The target is a polyketide cyclase from Bacteroidota, and the chain used here may be one domain of the protein.

Target sequence: MTSTKKIFNAKDYTNAPQQLRKTRLINAPIEEVWDVVANHGGMTEWMPMISHVELTKPNANGEFTEGCERECQFGPDLLKEKIVFWDAPYGYAYQIADMHLVKDHVGYIQLQPKGSGTEVIWTQYFYPNSNFAMNFVARQIMMPGVMSKALKNLGKQVA

The binder begins as this 94-residue helical miniprotein: DDDDDDDDDDFDLTESEKKTVKKAVKIIKKLAAKGNKKELKEVAKFFVKFVIAAGDPTDLEIELLKEFLMIMKADDDKDLLEFVLSGFIKLLKL

This is the structural model for those sequences.
Amino acid sequence: MTSTKKIFNAKDYTNAPQQLRKTRLINAPIEEVWDVVANHGGMTEWMPMISHVELTKPNANGEFTEGCERECQFGPDLLKEKIVFWDAPYGYAYQIADMHLVKDHVGYIQLQPKGSGTEVIWTQYFYPNSNFAMNFVARQIMMPGVMSKALKNLGKQVA
Amino acid sequence: DDDDDDDDDDFDLTESEKKTVKKAVKIIKKLAAKGNKKELKEVAKFFVKFVIAAGDPTDLEIELLKEFLMIMKADDDKDLLEFVLSGFIKLLKL
Repeated sequence: MTSTKKIFNAKDYTNAPQQLRKTRLINAPIEEVWDVVANHGGMTEWMPMISHVELTKPNANGEFTEGCERECQFGPDLLKEKIVFWDAPYGYAYQIADMHLVKDHVGYIQLQPKGSGTEVIWTQYFYPNSNFAMNFVARQIMMPGVMSKALKNLGKQVA
Repeated sequence: DDDDDDDDDDFDLTESEKKTVKKAVKIIKKLAAKGNKKELKEVAKFFVKFVIAAGDPTDLEIELLKEFLMIMKADDDKDLLEFVLSGFIKLLKL
């Protein structure tokens, strides 16, 4: 609450364009929403498709904040991720190691107070890395649904 | 409570979302028309597996799945049709 909010700029981490953006107003204070969002292992409780999360490497300070690594089982895909930006309670950004669907990926989950609640803004940047039909269906139909369900579930969990 | 309700994006298709389904269907029909059966099968398998894994399919996903069934029936690919139908059966049991 008293800390100065940091500024996240995706261009510091990737040249890829924004591909996905979802926003939800959650009727809970930012600290309560952050406690759920910042809990890496707890993603299995609200994030569709995530069946397992492993914290694989702490950062230089032994913490699982900026600089740490995690692995997330996302359906059939094991996502190897590095946390590259951490600004509690305002958000964090992560990079997914290149895989068959995405290249040069950065995801950013931002929280900001809005009235008595919290606005959560989830943005993903990447280049497509598969055939056109596959990327179109994944990017335009499937992932927007997953992200919307995740934010809805997050809202229910903090309620 | 139930009235707080950014859920509208999840429950109703906007005009933009309807256009997105139409574009997806055109892409898939183009694959079928060109005889790209391997790519069509790969996209269908990916989509069905994804929807099953995510659960609670959106109206958009259901509409695309229905279009897949129609295209595959017209293409007379019995193996792919059985795969998609088995996915449907799994979704109905959820």

The site is a largely hydrophobic helical stretch of the target, from Phe132 to Lys152, together with loop residues such as Met49, Pro76 and Asn131. Every structure and binding outcome described here comes from a predictive model, and none has been measured. Each trial alters the working design, the best so far, and is compared with it. Substitutions are always in the binder.

What happens with methionine in place of Ile27, leucine in place of Phe47 and valine in place of Thr58? In the first helix, Ile27 rests against the target's Phe132, Ala133 and Phe136. Phe47, in the second, meets target Val137 and Met142, while the loop residue Thr58 grazes Gly145 and Lys149. The variant ranks lower, and the model cannot place it reliably. Hydrophobic character alone may not be enough here, though the blame cannot be divided.

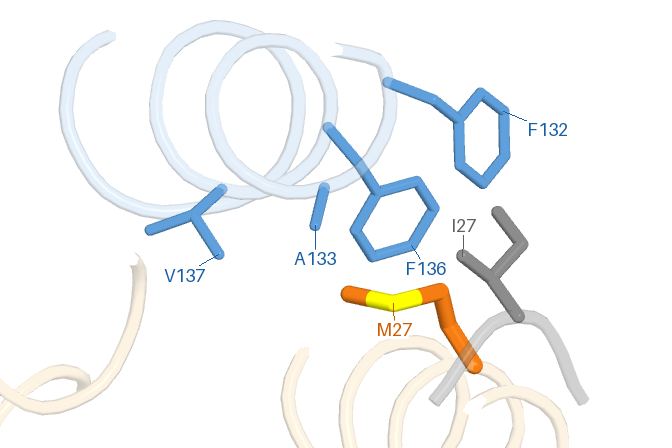
Methionine in place of Ile27 near Phe132, Ala133, Phe136 and Val137, with the old side chain gray, the new one orange and target residues blue. Each close-up shows one of several predicted models, with close polar atoms joined by dashes; only those that persist from model to model count as bonds in the text.

What about tryptophan in place of Asp10 and valine in place of Phe11? Both lie in the opening loop, where Asp10 brushes the target's Ser148 and Lys152 and Phe11 has no lasting contact. The pair is predicted to be tolerated, without gain, and is not kept. Neither new residue settles on the target.

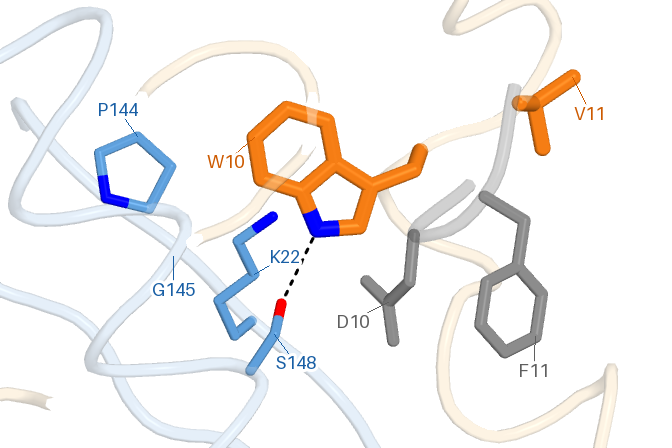
Tryptophan in place of Asp10 and valine in place of Phe11, with the old binder laid onto the new pose near target Lys22, Pro144, Gly145 and Ser148.

Suppose we put isoleucine in place of both Ala24 and Phe50, and glutamate in place of Gly55? Ala24 touches the target's Phe136, and Phe50 lies among its Met49, Phe74, Met142, Met143 and Val146. The backbone of Gly55 hydrogen-bonds to target Lys149. This ranks far lower, with no dependable binding mode. Crowding at 24, lost packing at 50 or a strained loop could each be responsible.

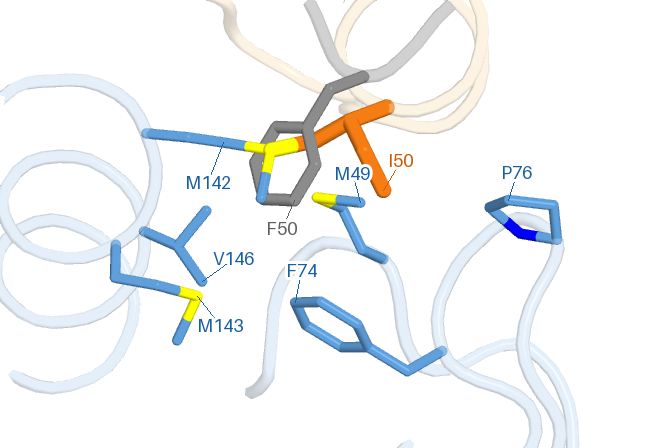
Isoleucine in place of Phe50, with target Met49, Phe74, Pro76, Met142, Met143 and Val146.

How does tyrosine in place of Phe11 fare? The phenylalanine has no regular partner on the target. The ranking is essentially unchanged, and the working design stays. Tyrosine finds no partner either, so its hydroxyl probably has little to offer.

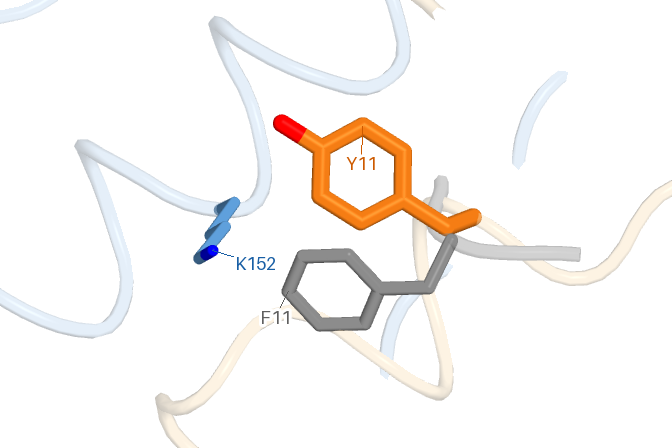
Tyrosine in place of Phe11, with target Lys152.

And tryptophan in place of Val43? This second-helix valine sits against the target's Ala133 and Met134. The substitution is predicted to be damaging, and the binder's placement becomes uncertain. A space suited to a small branched side chain probably cannot take an indole ring.

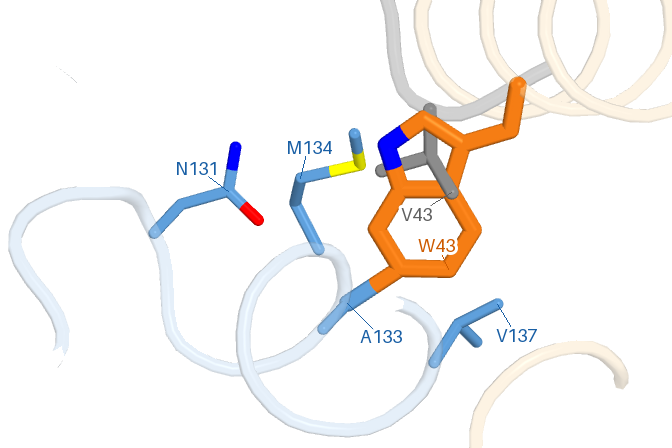
Tryptophan in place of Val43, with target Asn131, Ala133, Met134 and Val137.

What does isoleucine in place of Phe50 do by itself? Recall that the ring reaches from the target's Met49 and Phe74 across to Met142, Met143 and Val146. The design ranks far lower and has no trustworthy pose. Isoleucine is hydrophobic too, so the pocket seems to need the ring's reach and flat shape. This substitution alone could account for the earlier loss that included it.

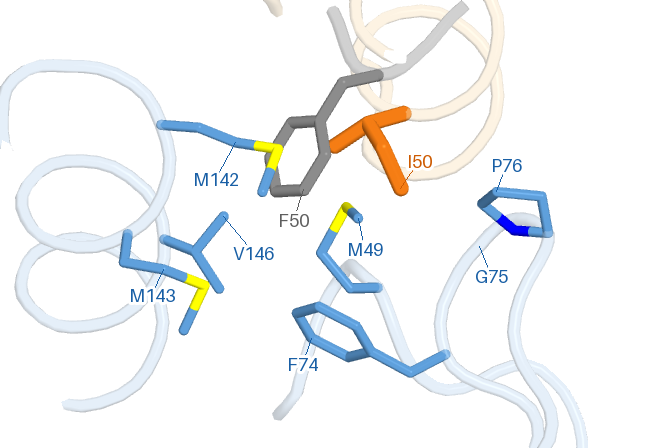
Isoleucine in place of Phe50, with target Met49, Phe74, Gly75, Pro76, Met142, Met143 and Val146.

What follows from aspartate in place of both Val43 and Pro57, with methionine in place of Leu64? Val43 covers the target's Ala133 and Met134, Pro57 skims its Lys149, and Leu64, in the third helix, leans on its Val137 and Ile141. The combination is predicted to be severely damaging, leaving the docking unresolved. Burying a charge at 43 is a plausible cause, although it is not isolated.

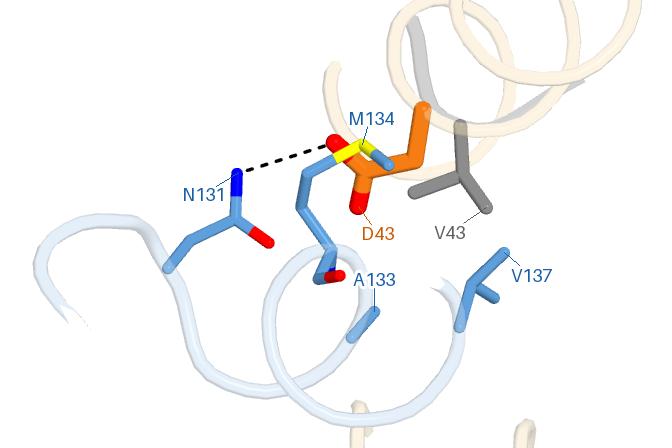
Aspartate in place of Val43, with target Asn131, Ala133, Met134 and Val137.

What comes of isoleucine in place of Thr20? This first-helix threonine lies against the target's Phe136, Gln140 and Ile141. The variant ranks higher and becomes the working design. Isoleucine has the same neighbors and keeps threonine's branching while shedding its hydroxyl, which likely suits this mostly nonpolar patch.

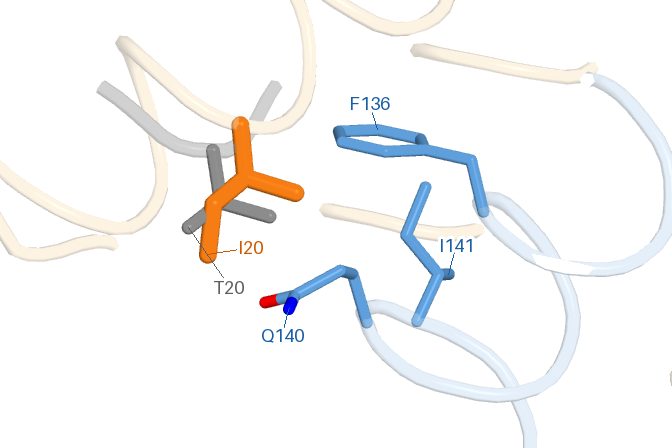
Isoleucine in place of Thr20, with target Phe136, Gln140 and Ile141.

How about serine in place of Asp5, threonine in place of Phe46 and aspartate in place of Glu82? Only Phe46, in the second helix, engages the target, at His100, Leu101, Met134 and Met142. The set is predicted to be advantageous, and all three are carried forward. Thr46 retains just Met134, the other two stay unengaged, and the binder's Leu64 loses target Val137. Less bulk may let the helix seat more comfortably, but the contacts do not establish why the design improves.

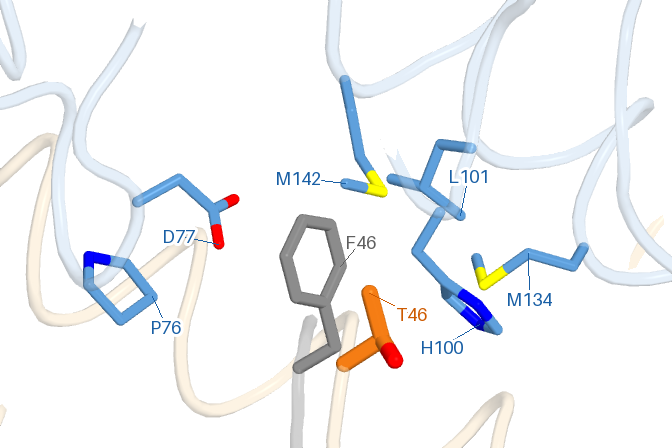
Threonine in place of Phe46, with target Pro76, Asp77, His100, Leu101, Met134 and Met142.

What should we expect from proline in place of Asp59 and asparagine in place of Asp77? Neither aspartate holds on to the target; the former is at the start of the third helix, the latter in a loop. The design ranks higher, and both substitutions stay. No contact appears at either position to explain this. Proline often fits the beginning of a helix, and the reduced negative charge might also matter.

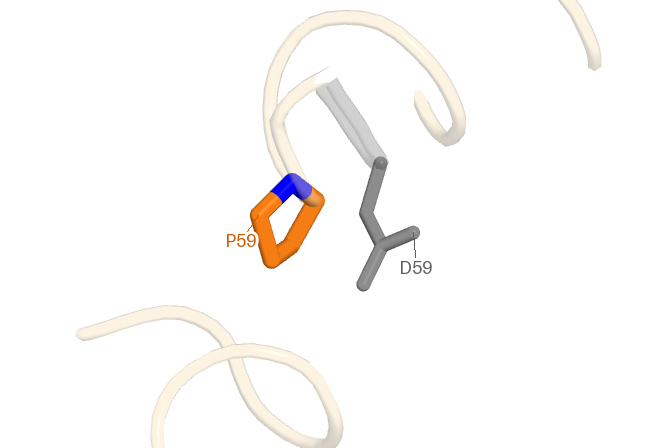
Proline in place of Asp59, with no target residue close enough to draw.

Now take phenylalanine in place of Leu31, isoleucine in place of Glu39 and serine in place of Glu61: what results? Leu31 touches the target's Ala133, Glu39 lies against its Asn131, and Glu61 forms a salt bridge with its Lys149. The variant ranks much lower and cannot be docked with confidence. Serine cannot supply that salt bridge, but added bulk at 31 or lost polarity at 39 may also contribute.

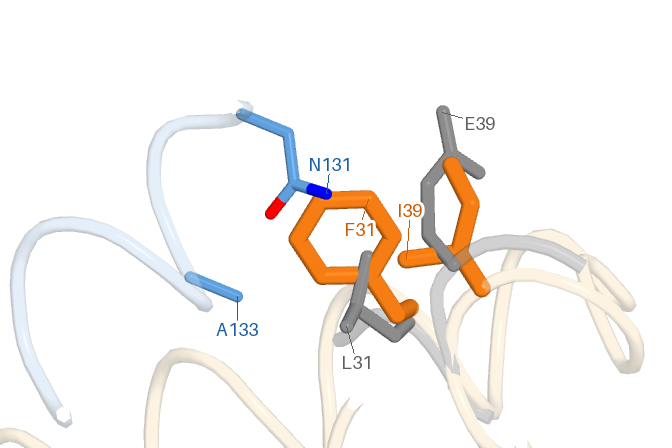
Phenylalanine in place of Leu31 and isoleucine in place of Glu39, with the variant laid onto the earlier design's pose near target Asn131 and Ala133.

What if we use isoleucine in place of Leu60 and arginine in place of Leu64? Both third-helix leucines contact the target's Ile141. The pair is predicted to be strongly damaging, and no reliable arrangement emerges. A charged group against that hydrocarbon surface is the likelier problem, though isoleucine's different branching remains a suspect.

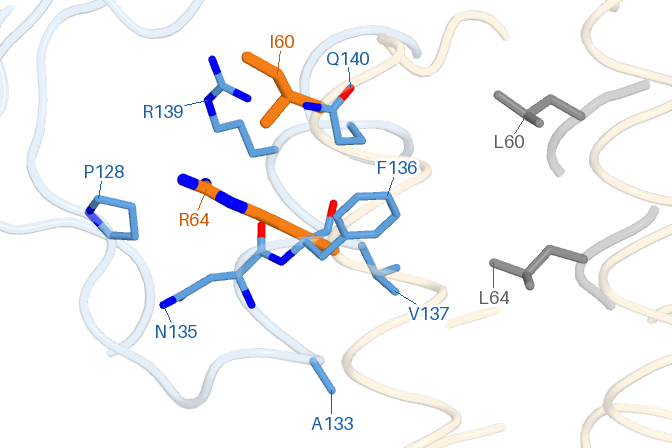
Arginine in place of Leu64 and isoleucine in place of Leu60, with the variant laid onto the earlier design's pose near target residues including Phe136, Val137 and Gln140.

Where do we land with glutamine in place of Thr46 and tryptophan in place of both Phe50 and Asp56? Thr46 meets the target's Met134, Phe50 its Met49, Phe74, Met142 and Val146, and Asp56 just reaches its Lys149. The result ranks far lower. Gln46 adds a hydrogen bond to the target's Asp77, and Trp56 lies against its Pro48 and Lys149. Trp50 trades target Phe74 and Val146 for Pro76, Leu101, Met134 and Ala138. Meanwhile the binder shifts, Glu42 leaves target Met134, and both Gly55 and Glu61 release target Lys149. The larger side chains appear to buy their contacts by displacing existing ones.

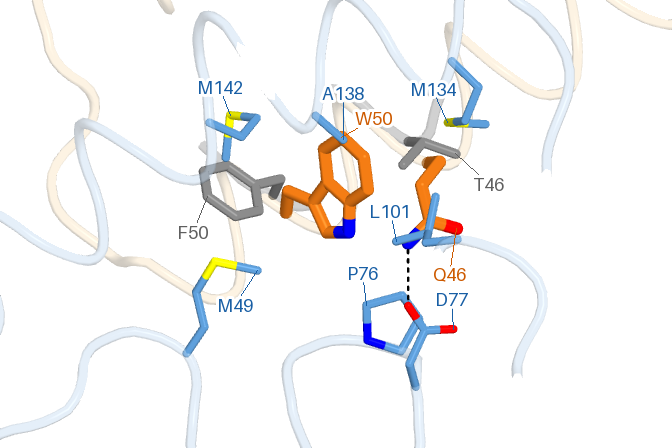
Tryptophan in place of Phe50 and glutamine in place of Thr46, with target residues including Met49, Pro76, Asp77, Met134 and Met142.

How does the design respond to asparagine in place of Ile20, threonine in place of Glu42 and isoleucine in place of Ala54? Ile20 now contacts the target's Ile141, Glu42 hydrogen-bonds to its Asn131 and lies along Met134, and Ala54 touches its Met49. Together these are predicted to be heavily damaging. Asn20 leaves Ile141 for target Phe136 and Gln140, hydrogen-bonding to the latter. Thr42 only skims target Met134, while Ile54 spreads over Pro48, Met49 and Val146.

The binder's Asp10, Glu17 and Asp56 gain salt bridges to target Lys152, Lys22 and Lys149, respectively. However, Phe47 loses target Val137, Phe50 loses Phe74, and Gly55 loses its bond to Lys149. New polar links apparently cannot make up for a disturbed central fit.

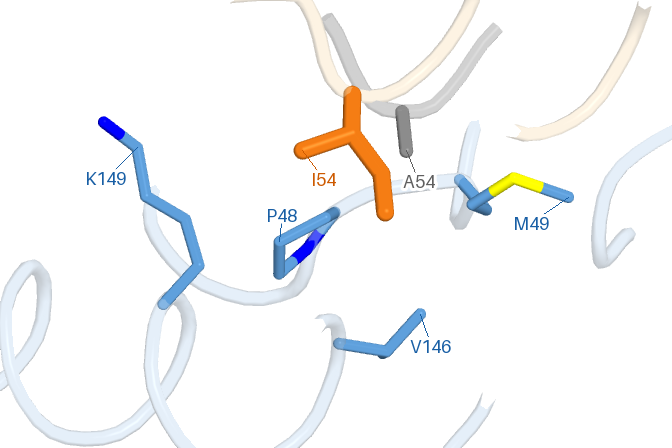
Isoleucine in place of Ala54, with target Pro48, Met49, Val146 and Lys149.

What is the effect of phenylalanine in place of Lys23, threonine in place of Glu39 and arginine in place of Phe50? Lys23 lies along the target's Phe136, Glu39 adjoins its Asn131, and Phe50 occupies the pocket between its Met49 and Met142. This variant ranks far lower, its position on the target left in doubt. Arginine's charge is probably ill suited to the pocket, although the other substitutions may share responsibility.

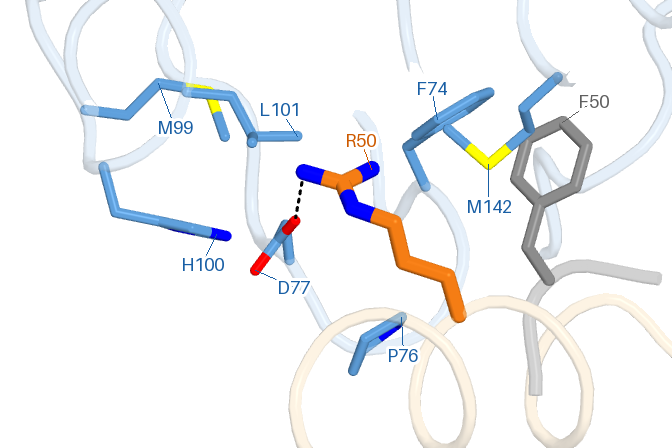
Arginine in place of Phe50, with target residues including Phe74, Pro76, Asp77, Leu101 and Met142.

And glutamate in place of Met70? This third-helix methionine makes no persistent contact with the target. The substitution is predicted to be tolerated but brings no advantage, so it is set aside. Glutamate also stays clear of the target, which may be why the charge matters little.

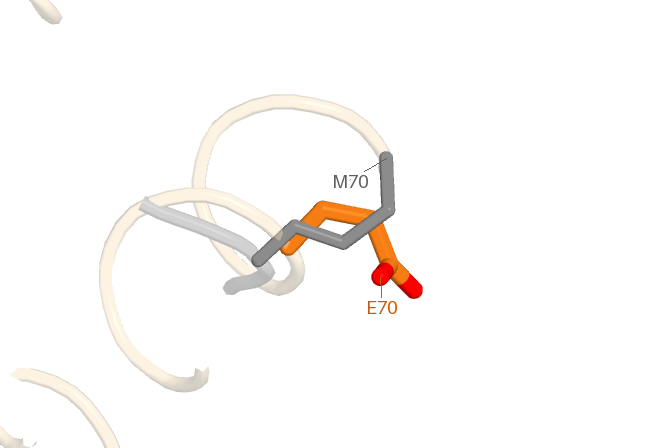
Glutamate in place of Met70, with no target residue close enough to draw.

What do we get from glutamate in place of Ala53 and glutamine in place of Glu63? Ala53, late in the second helix, touches the target's Met49, while Glu63 is off the interface. The pair ranks higher and joins the working design. Glu53 brushes target Met49 and Gly75, and Gln63 remains unengaged. Elsewhere Ala24 loses target Phe136, Glu42 its hydrogen bond to Asn131, and Phe47 its contact with Val137. These contacts do not explain the gain, though position 53 seems exposed enough to carry a charge.

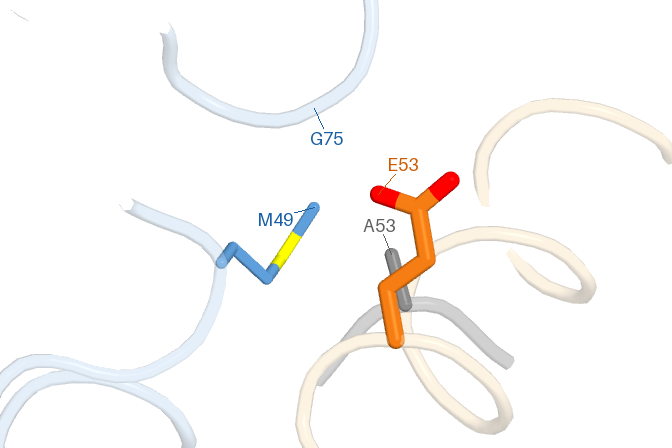
Glutamate in place of Ala53, with target Met49 and Gly75.

What about valine in place of Ala44, glycine in place of Asp76 and alanine in place of Leu81? They sit in the second helix, a loop and the fourth helix, and none regularly touches the target. The combination is predicted to be advantageous and is kept. The new residues make no lasting contacts themselves, but Val43 and Phe47 now reach target Val137, and Thr46 reaches Met142. Changes within the binder may have adjusted how its second helix sits.

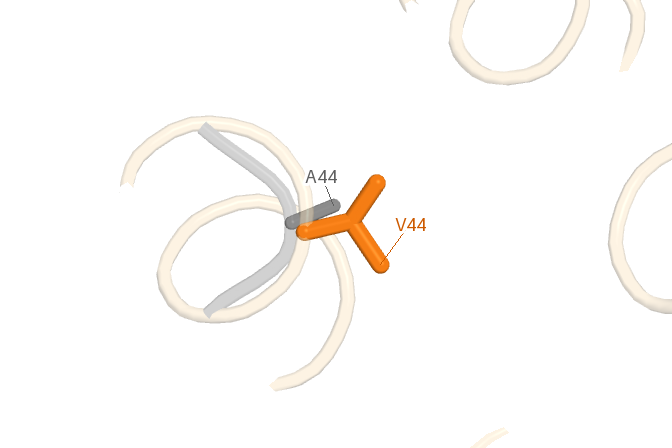
Valine in place of Ala44, with no target residue close enough to draw.

This is the best design overall, ranking far higher than the start, with a confidently predicted interface. It carries Ser5, Ile20, Val44, Thr46, Glu53, Pro59, Gln63, Gly76, Asn77, Ala81 and Asp82.

Final sequence: DDDDSDDDDDFDLTESEKKIVKKAVKIIKKLAAKGNKKELKEVVKTFVKFVIEAGDPTPLEIQLLKEFLMIMKADGNKDLADFVLSGFIKLLKL

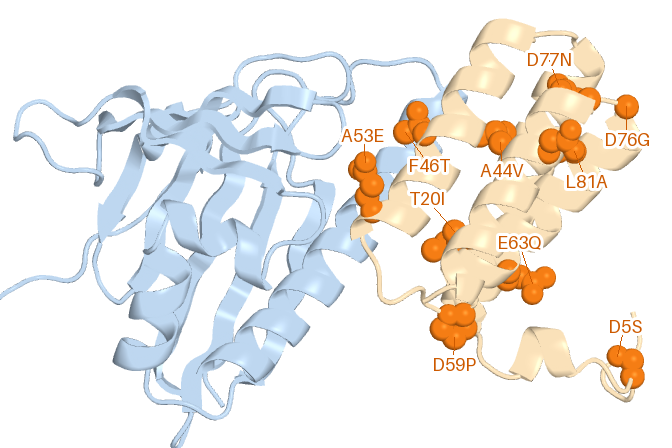
The final complex, with the target pale blue, the binder pale orange and side chains that differ from the start as orange spheres.

So what does this target want from a binder? The predictions favor hydrophobic side chains of well-matched shape. Single substitutions give the clearest evidence: phenylalanine at 50 against the target's Met49, Met142 and Val146, a compact valine at 43 against its Ala133, Met134 and Val137, and isoleucine at 20 against its Ile141. Grouped substitutions suggest keeping Ile27, Leu31, Phe47 and Leu64 along the same target helix, with small residues at 46 and 54.

Around that center, the favored design holds the target's Lys149 through Glu61 and the backbone of Gly55, and pairs Asp56 with its Lys152. The predictions argue against replacing the ring at 50, enlarging 43, burying charge at 43, 50 or 64, and adding contacts that disturb the existing fit. Positions off the interface remain worth exploring, since several predicted gains come with no new contact at the substituted residues.